Student: The target is a stress protein from Streptomyces, with this sequence: MRRNTTLATIALTALTLTGAAALPAHAAEQPAPAPAAASTPLSTPASSPAASEPDAAAAADKSVSVNVSMDQLGSGKAIADALRGIKTDNRGTFVQEAVDKAFKAAGSRHNVMLFNLSQNYHDQFQGTRVYANVQWGNIHYGLWIFESGQFTNQGDGGWINWGFVGWYERNGGHVKFNRSW

The starting minibinder is: EEEEEDEEELELEVEVEEDGIEFTFTRRKGSDVKKLSFRRYPDYDDEKILKELAEYLKAFLAQ

Predicted complex (target, then binder):
């Protein structure tokens, strides 16, 4: 076993300051459609939802219903249980936690997309291993766990409408996913 | 001679956008480049981010 430095040069990345972060003006370049919706309503830090969340007593958590209709990994139950355990009344928090938990429950080796099904989209996933309908309160999301492909968000690009993690390159509302290994 | 033939490089990129922050781990091994990315909204808890970065990094390195 060659004890290659597990990470011959790790962390250096804190050095991202050194250059990676500043350049990809890409994100700024194609505001195309999405920007309008995202900037105003939700981000008014003034009301700062974050400040309220600590009270916990402020709102009841939304119910989570998960219906796994495809499971080639054998992890559908674990995924459903993990998502059902999410306790929050904040929709953005739900989206991000759901993606994180699904990623872990599926073994941390597959791409994950969660998308609000009330919005338009076009998906060209390949090797979908798990699909579930996920309902948070009265919002219906599709959850895909898959090997590769592409996804185009043709609706509202806000954080409450889609979440994803994996091996991808994103250009605005279009995401191209690659296999993990 | 086996000089570090496994010179893997690991990089974390943080891209700050108007409506959030995108984190990307990049692992380079020879000509093979892999990236794992995820995003967080602007007001997300900083302490949670640190924990989640560690978890994503562990998953990424286990590849």
């Amino acid at each position: 076993m060659r004890r290659n430095t597990t990470l011959a040069t790790i962390a250096l990345t804190a050095l991202t300051l050194t250059g990676a972060a500043a350049l990809p003006a890409h994100a700024a370049e194609q505001p195309a459609p999405a920007p309008a919706a995202a900037s105003t309503p939700l981000s008014t830090p003034a009301s700062s939802p974050a400040a309220s969340e600590p009270d916990a007593a402020a709102a009841a958590d939304k119910s989570v219903s998960v219906n796994v209709s495809m499971d080639q990994l054998g992890s559908g139950k674990a995924i459903a249980d993990a998502l059902r355990g999410i306790k929050t009344d904040n929709r953005g928090t739900f989206v991000q936690e759901a993606v994180d938990k699904a990623f872990k429950a599926a073994g941390s080796r597959h791409n994950v997309m969660l998308f609000n099904l009330s919005q338009n989209y076009h998906d060209q996933f390949q090797g979908t291993r798990v699909y579930a309908n996920v309902q948070w309160g009265n919002i219906h999301y599709g959850l895909w766990i898959f090997e590769s492909g592409q996804f185009t968000n043709q609706g509202d690009g806000g954080w409450i409408n889609w979440g994803f993690v994996g091996w991808y390159e994103r250009n605005g509302g279009h995401v191209k996913f690659n296999r993990s290994w | 001679e086996e000089e570090e033939e496994d010179e893997e490089e690991l990089e974390l990129e943080v891209e700050v956008e108007e409506d959030g922050i995108e984190f990307t781990f990049t692992r380079r091994k020879g000509s093979d480049v892999k990236k794992l990315s995820f995003r967080r909204y602007p007001d997300y808890d900083d302490e949670k981010i640190l924990k989640e970065l560690a978890e994503y990094l562990k998953a990424f390195l286990a590849q």

Every structure and outcome here comes from a prediction model rather than a measurement, and real binding may differ.

What does L36M/R39L do?

Tutor: Both positions lie in the binder's third strand. L36 rests against target F103, G166 and W167, while R39 lies on target W159, near the like charge of target R170. The design ranks about the same as the start, which remains the running best. M36 keeps the same partners, and L39 touches target W159 and F164 without the charge repulsion. The pose shifts and binder K34 leaves target W181, so gains and losses may cancel.

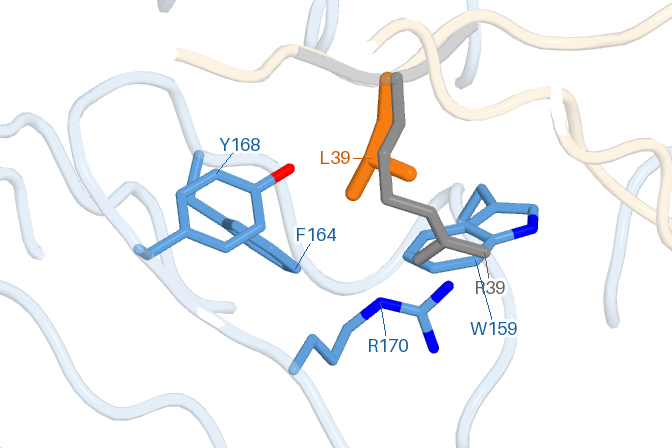
R39L beside target W159, F164, Y168 and R170, with the old binder overlaid on the new pose, the old side chain gray, the new one orange and target residues blue. Dashes in these pictures mark polar contacts in a single prediction; a bond that most other predictions lack is treated as absent in the text.

Student: What about A59I, in the binder's helix?

Tutor: A59 only grazes target F103 and S108. The ranking hardly moves, so alanine stays. Isoleucine sits more fully against both residues in a shifted pose, but that seems insufficient here.

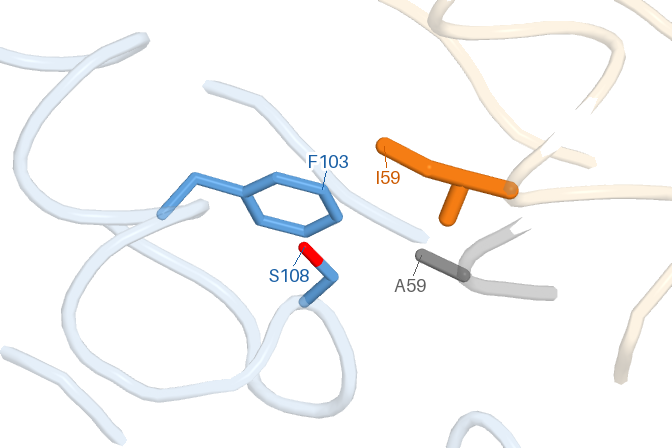
A59I beside target F103 and S108.

Student: And P42K?

Tutor: P42, in the loop after the binder's third strand, brushes target W159. This design ranks better and becomes the running best. K42 has no lasting target contact, and as the binder moves, its K34 and Y41 lose their packing against target W181 and Q96, respectively. The contacts don't explain the gain, though removing proline may let the loop settle differently.

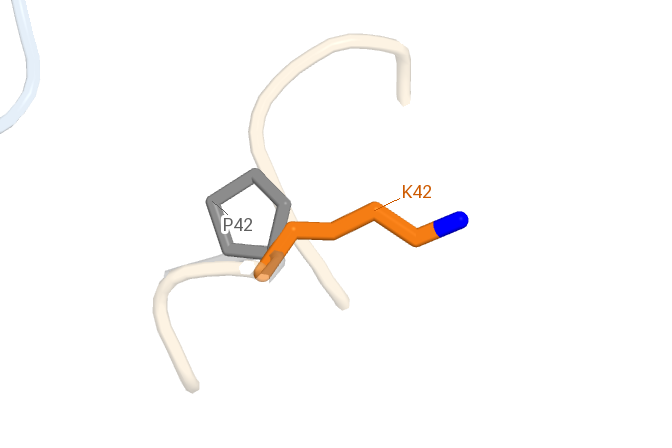
P42K, with the old binder overlaid on the new pose and no target residue close enough to draw.

Student: What happens with K48P?

Tutor: K48, in the binder's helix, forms a salt bridge with target E97. The design ranks far worse and is dropped. It has no reliable predicted pose. Proline removes the positive charge and a backbone hydrogen bond donor, so it probably both costs the bridge and disturbs the helix.

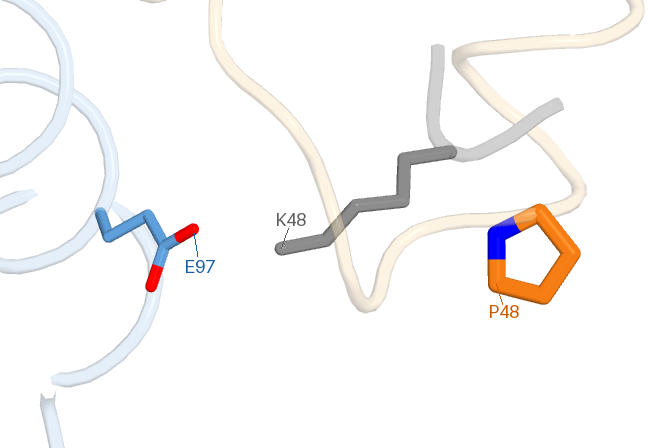
K48P beside target E97, with the variant overlaid on the earlier pose.

Student: How does Y41E fare?

Tutor: Y41, in the binder's third strand, lies against target G92 and W159 and has a backbone hydrogen bond to target Q96. The substitution is expected to hurt badly, so tyrosine stays. The variant cannot be placed with confidence. A charged glutamate is probably a poor replacement for an aromatic ring beside tryptophan.

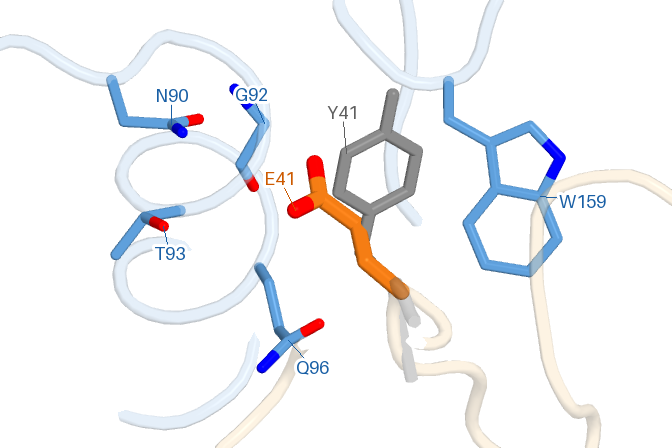
Y41E among target N90, G92, T93, Q96 and W159, with the variant overlaid on the earlier pose.

Student: What comes of D19E/K35R?

Tutor: Binder D19, in a loop, touches target W159, and K35 in the third strand only skims target G166 and W167. The pair outperforms the running best in silico, and both are carried forward. E19 lies against target G158 and W159 and hydrogen bonds to the latter's backbone, while R35 forms a salt bridge with target E169. In the shifted pose, binder Y41 gains target N90, and binder R40 and Y41 lose contacts with target Q96. Longer reach with unchanged charges may explain the gain, but neither substitution can be credited alone.

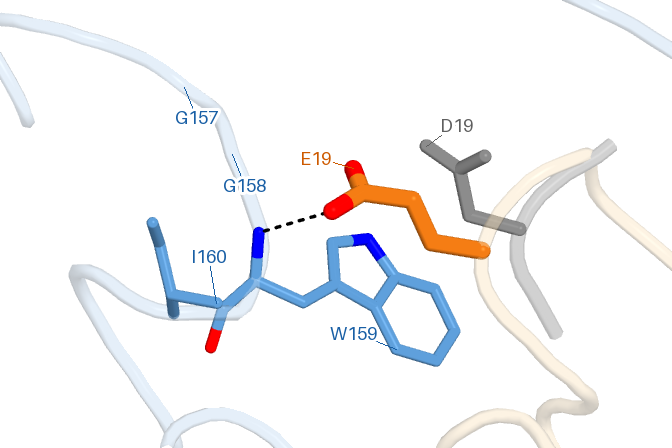
D19E beside target G157, G158, W159 and I160.

Student: What about R40A?

Tutor: R40, in the binder's third strand, makes a salt bridge with target D100. The design ranks far better and takes over as the running best. A40 merely grazes target W159, but contacts appear elsewhere: binder D43 hydrogen bonds to target N90, binder E52 pairs with target K104, and binder Y41 trades target N90 for Q96. The bulky arginine may have obstructed an arrangement worth more than its own salt bridge.

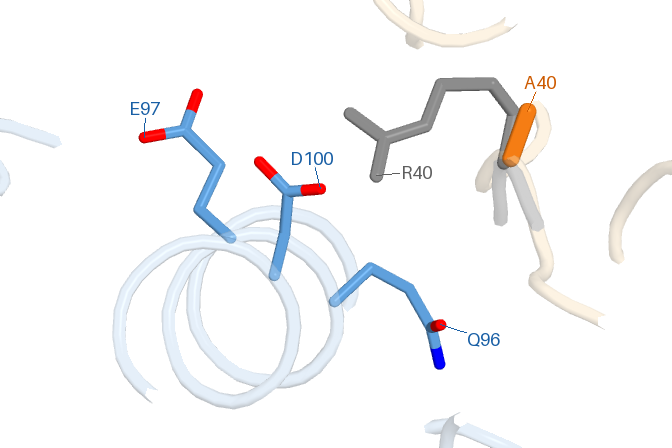
R40A near target Q96, E97 and D100.

Student: And E11L/A40L?

Tutor: E11, in the binder's first strand, lightly touches target T9, I10 and A11, as binder A40 does target W159. This design underperforms by a wide margin in silico and is set aside. L11 holds no stable contact, and L40 still only brushes that tryptophan. The pose shifts, adding a backbone hydrogen bond between binder R39 and target Q96. Position 40 may prefer a small residue, as R40A suggests, but E11L could equally be responsible.

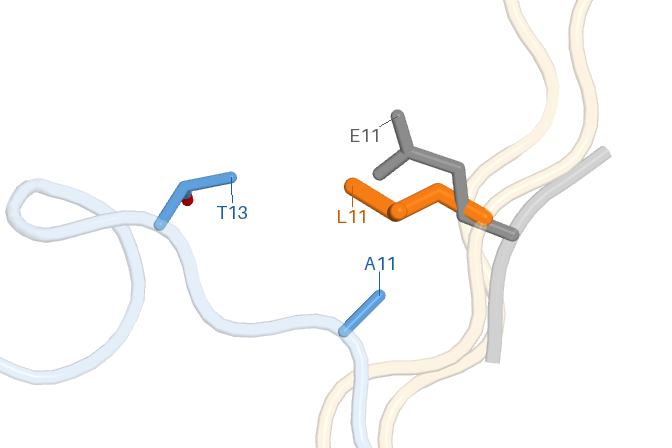
E11L near target A11 and T13, with the old binder overlaid on the new pose.

Student: What does Y41E do on the present running best?

Tutor: Here binder Y41 rests against target G92, Q96 and W159. Again the design ranks far worse, and tyrosine is retained. In a shifted pose, E41 touches target G92, T93 and Q96 and hydrogen bonds to the threonine, while binder E19 gains a hydrogen bond to target W159. Position 41 no longer touches that tryptophan, and the new polar contacts apparently cannot replace the ring's packing.

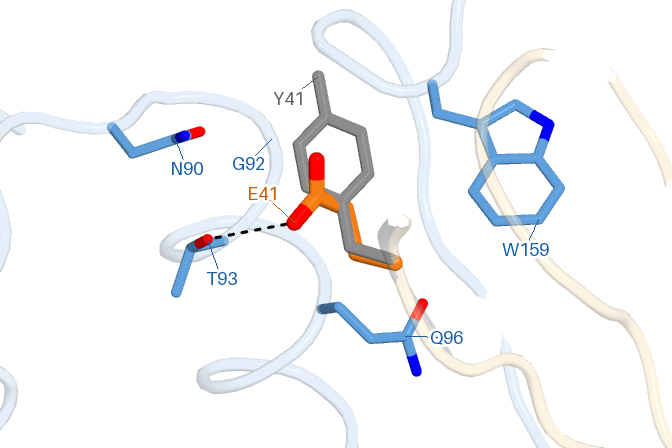
Y41E among target N90, G92, T93, Q96 and W159, with the old binder overlaid on the new pose.

Student: How about E19I?

Tutor: From its loop, binder E19 contacts target G158 and W159, including the hydrogen bond to the backbone. A large drop in rank rules the substitution out, and no dependable pose emerges. Isoleucine's side chain cannot accept a hydrogen bond, so this spot probably favors a polar group, which aspartate and glutamate both offer.

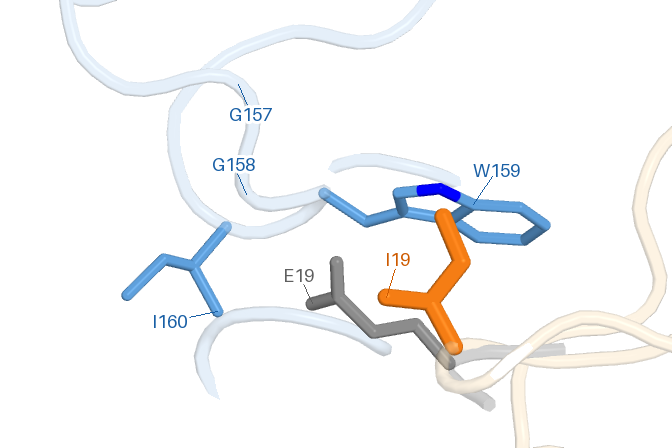
E19I beside target G157, G158, W159 and I160, with the variant overlaid on the earlier pose.

Student: What follows from R39V?

Tutor: Binder R39 now stretches across target W159 and F164, still near target R170. Valine is expected to hurt greatly, so arginine stays. The pose shifts, and V39 keeps target W159 but misses F164. Leucine touches both and is tolerated alongside L36M, which suggests that reach and shape matter more than charge.

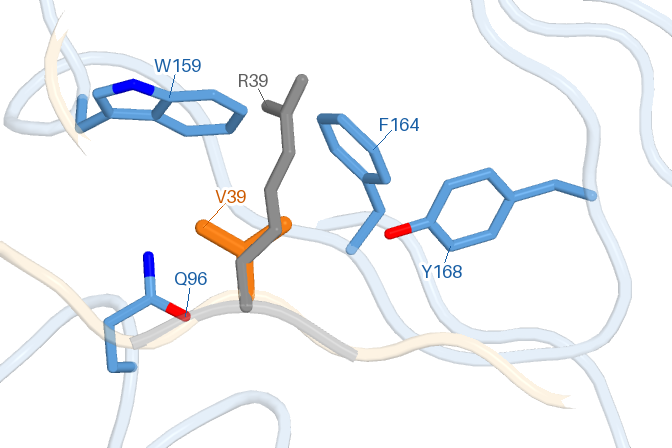
R39V near target Q96, W159, F164 and Y168, with the old binder overlaid on the new pose.

Student: And E2R?

Tutor: E2 sits in the binder's N-terminal loop, with no persistent target contact. The result is level with the running best, which stands. The pose shifts, but R2 finds no partner either, which may be why reversing the charge matters little.

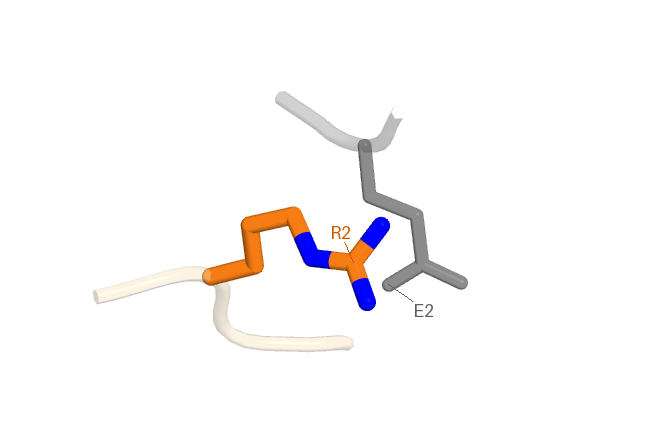
E2R, with the old binder overlaid on the new pose and no target residue in range.

Student: What about E5N?

Tutor: Binder E5, in the same loop, also lacks a regular partner. The ranking is essentially unchanged, and the substitution is not kept. N5 stays free of steady contact. The binder shifts and its Q63 loses a hydrogen bond to target W167, at no evident cost.

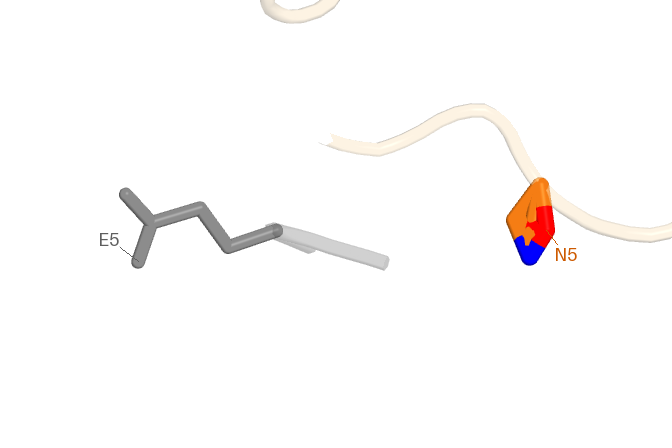
E5N, with the old binder overlaid on the new pose and no target residue near enough to show.

Student: How does D6E do?

Tutor: D6 is another binder loop residue without a settled contact. The design ranks about the same, so aspartate remains. In a shifted pose the longer E6 just reaches target T5, probably too lightly to matter.

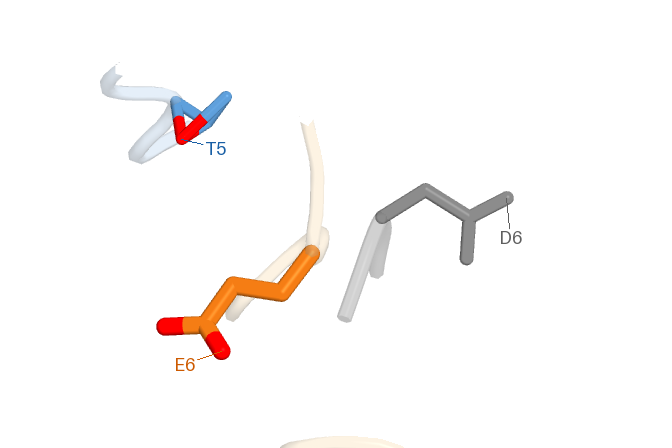
D6E near target T5, with the old binder overlaid on the new pose.

Student: What happens with S37G/A59I?

Tutor: S37, in the binder's third strand, shares a backbone-to-backbone hydrogen bond with target G166 and touches target Y168. Binder A59 skims target S108. Together the substitutions are expected to help, and this becomes the running best. G37 keeps the backbone bond but gives up the tyrosine contact, while I59 settles against target F103 and S108. Binder L36 loses its packing with target F103, as does binder E55 with target K104. A59I alone makes little difference in the starting design, so the gain may come from glycine, the combination or the changed background.

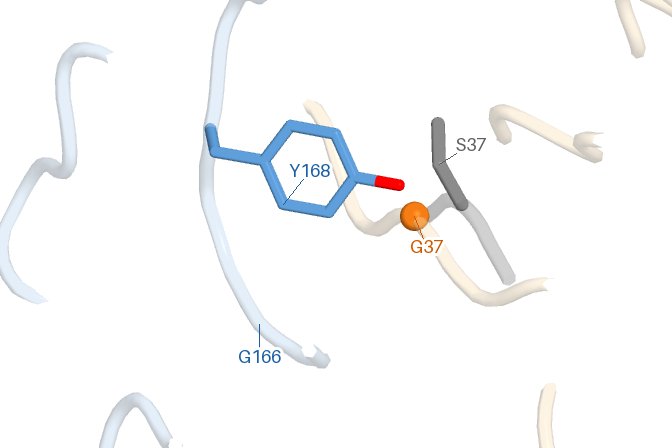
S37G beside target G166 and Y168.

Student: And R35H?

Tutor: Binder R35 lies against target E169 and forms a salt bridge with it. Histidine performs comparably in silico, leaving the running best in place. The pose shifts, but H35 still touches that glutamate and hydrogen bonds to it, so a hydrogen bond donor may be enough here.

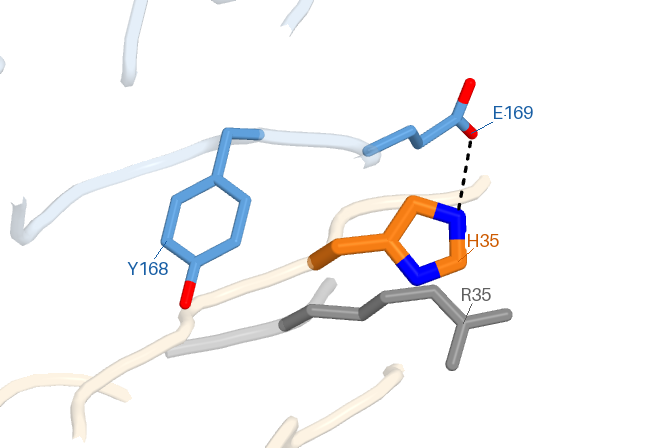
R35H beside target Y168 and E169.

Student: What does R39I/L57Q do?

Tutor: Binder R39 covers target W159 and F164, while L57 in the binder's helix has no sustained target contact. The design ranks far worse and is discarded. Neither new residue engages the target steadily. As the pose shifts, binder E15 loses its salt bridge with target R170, and binder E17 and E19 lose their packing against target W159 and G158, respectively. Isoleucine branches near the backbone like valine and may fit as poorly, but L57Q could also disturb the binder's fold.

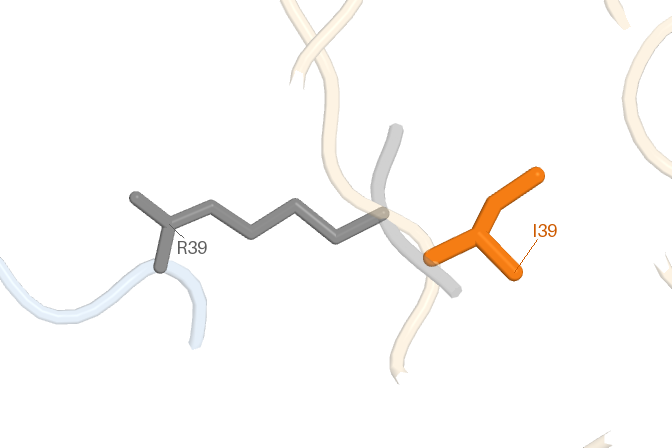
R39I, with the old binder overlaid on the new pose and no target residue close enough to draw.

Student: Which design is best overall?

Tutor: The one carrying D19E/K35R/S37G/R40A/P42K/A59I. It ranks far better than the start, and its interface is predicted with confidence. Its sequence is: EEEEEDEEELELEVEVEEEGIEFTFTRRKGSDVKRLGFRAYKDYDDEKILKELAEYLKIFLAQ

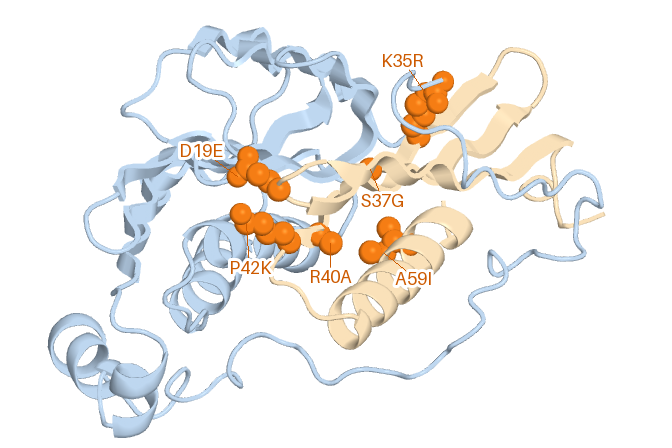
The whole final complex, with the target pale blue, the binder pale orange and side chains that differ from the start as orange spheres.

Student: So what does this target want from a binder?

Tutor: The predictions favor a strand that pairs with the backbone of target G166 through binder position 37, where glycine suffices, and side chains gathered around target W159. Those are an aromatic ring at 41, a glutamate at 19 that reaches the target backbone, and a residue at 39 that extends to target F164, such as arginine or possibly leucine. They also favor a small residue at 40 and lysine over proline at 42.

Around this center, the modelled interface matches charges. Binder E15, E17 and E22 pair with target R170, and arginine or histidine at 35 meets target E169. From the helix, binder K48 pairs with target E97, and binder E52 and E55 with target K104, while binder Y56 and I59 cover target F103. Of these, positions 15, 17, 22, 52, 55 and 56 are never varied, so their importance is inferred from contacts alone.

The predictions disfavor proline at 48, glutamate at 41, isoleucine at 19, arginine at 40, and valine or perhaps isoleucine at 39. Substitutions in the binder's N-terminal loop are expected to make little difference.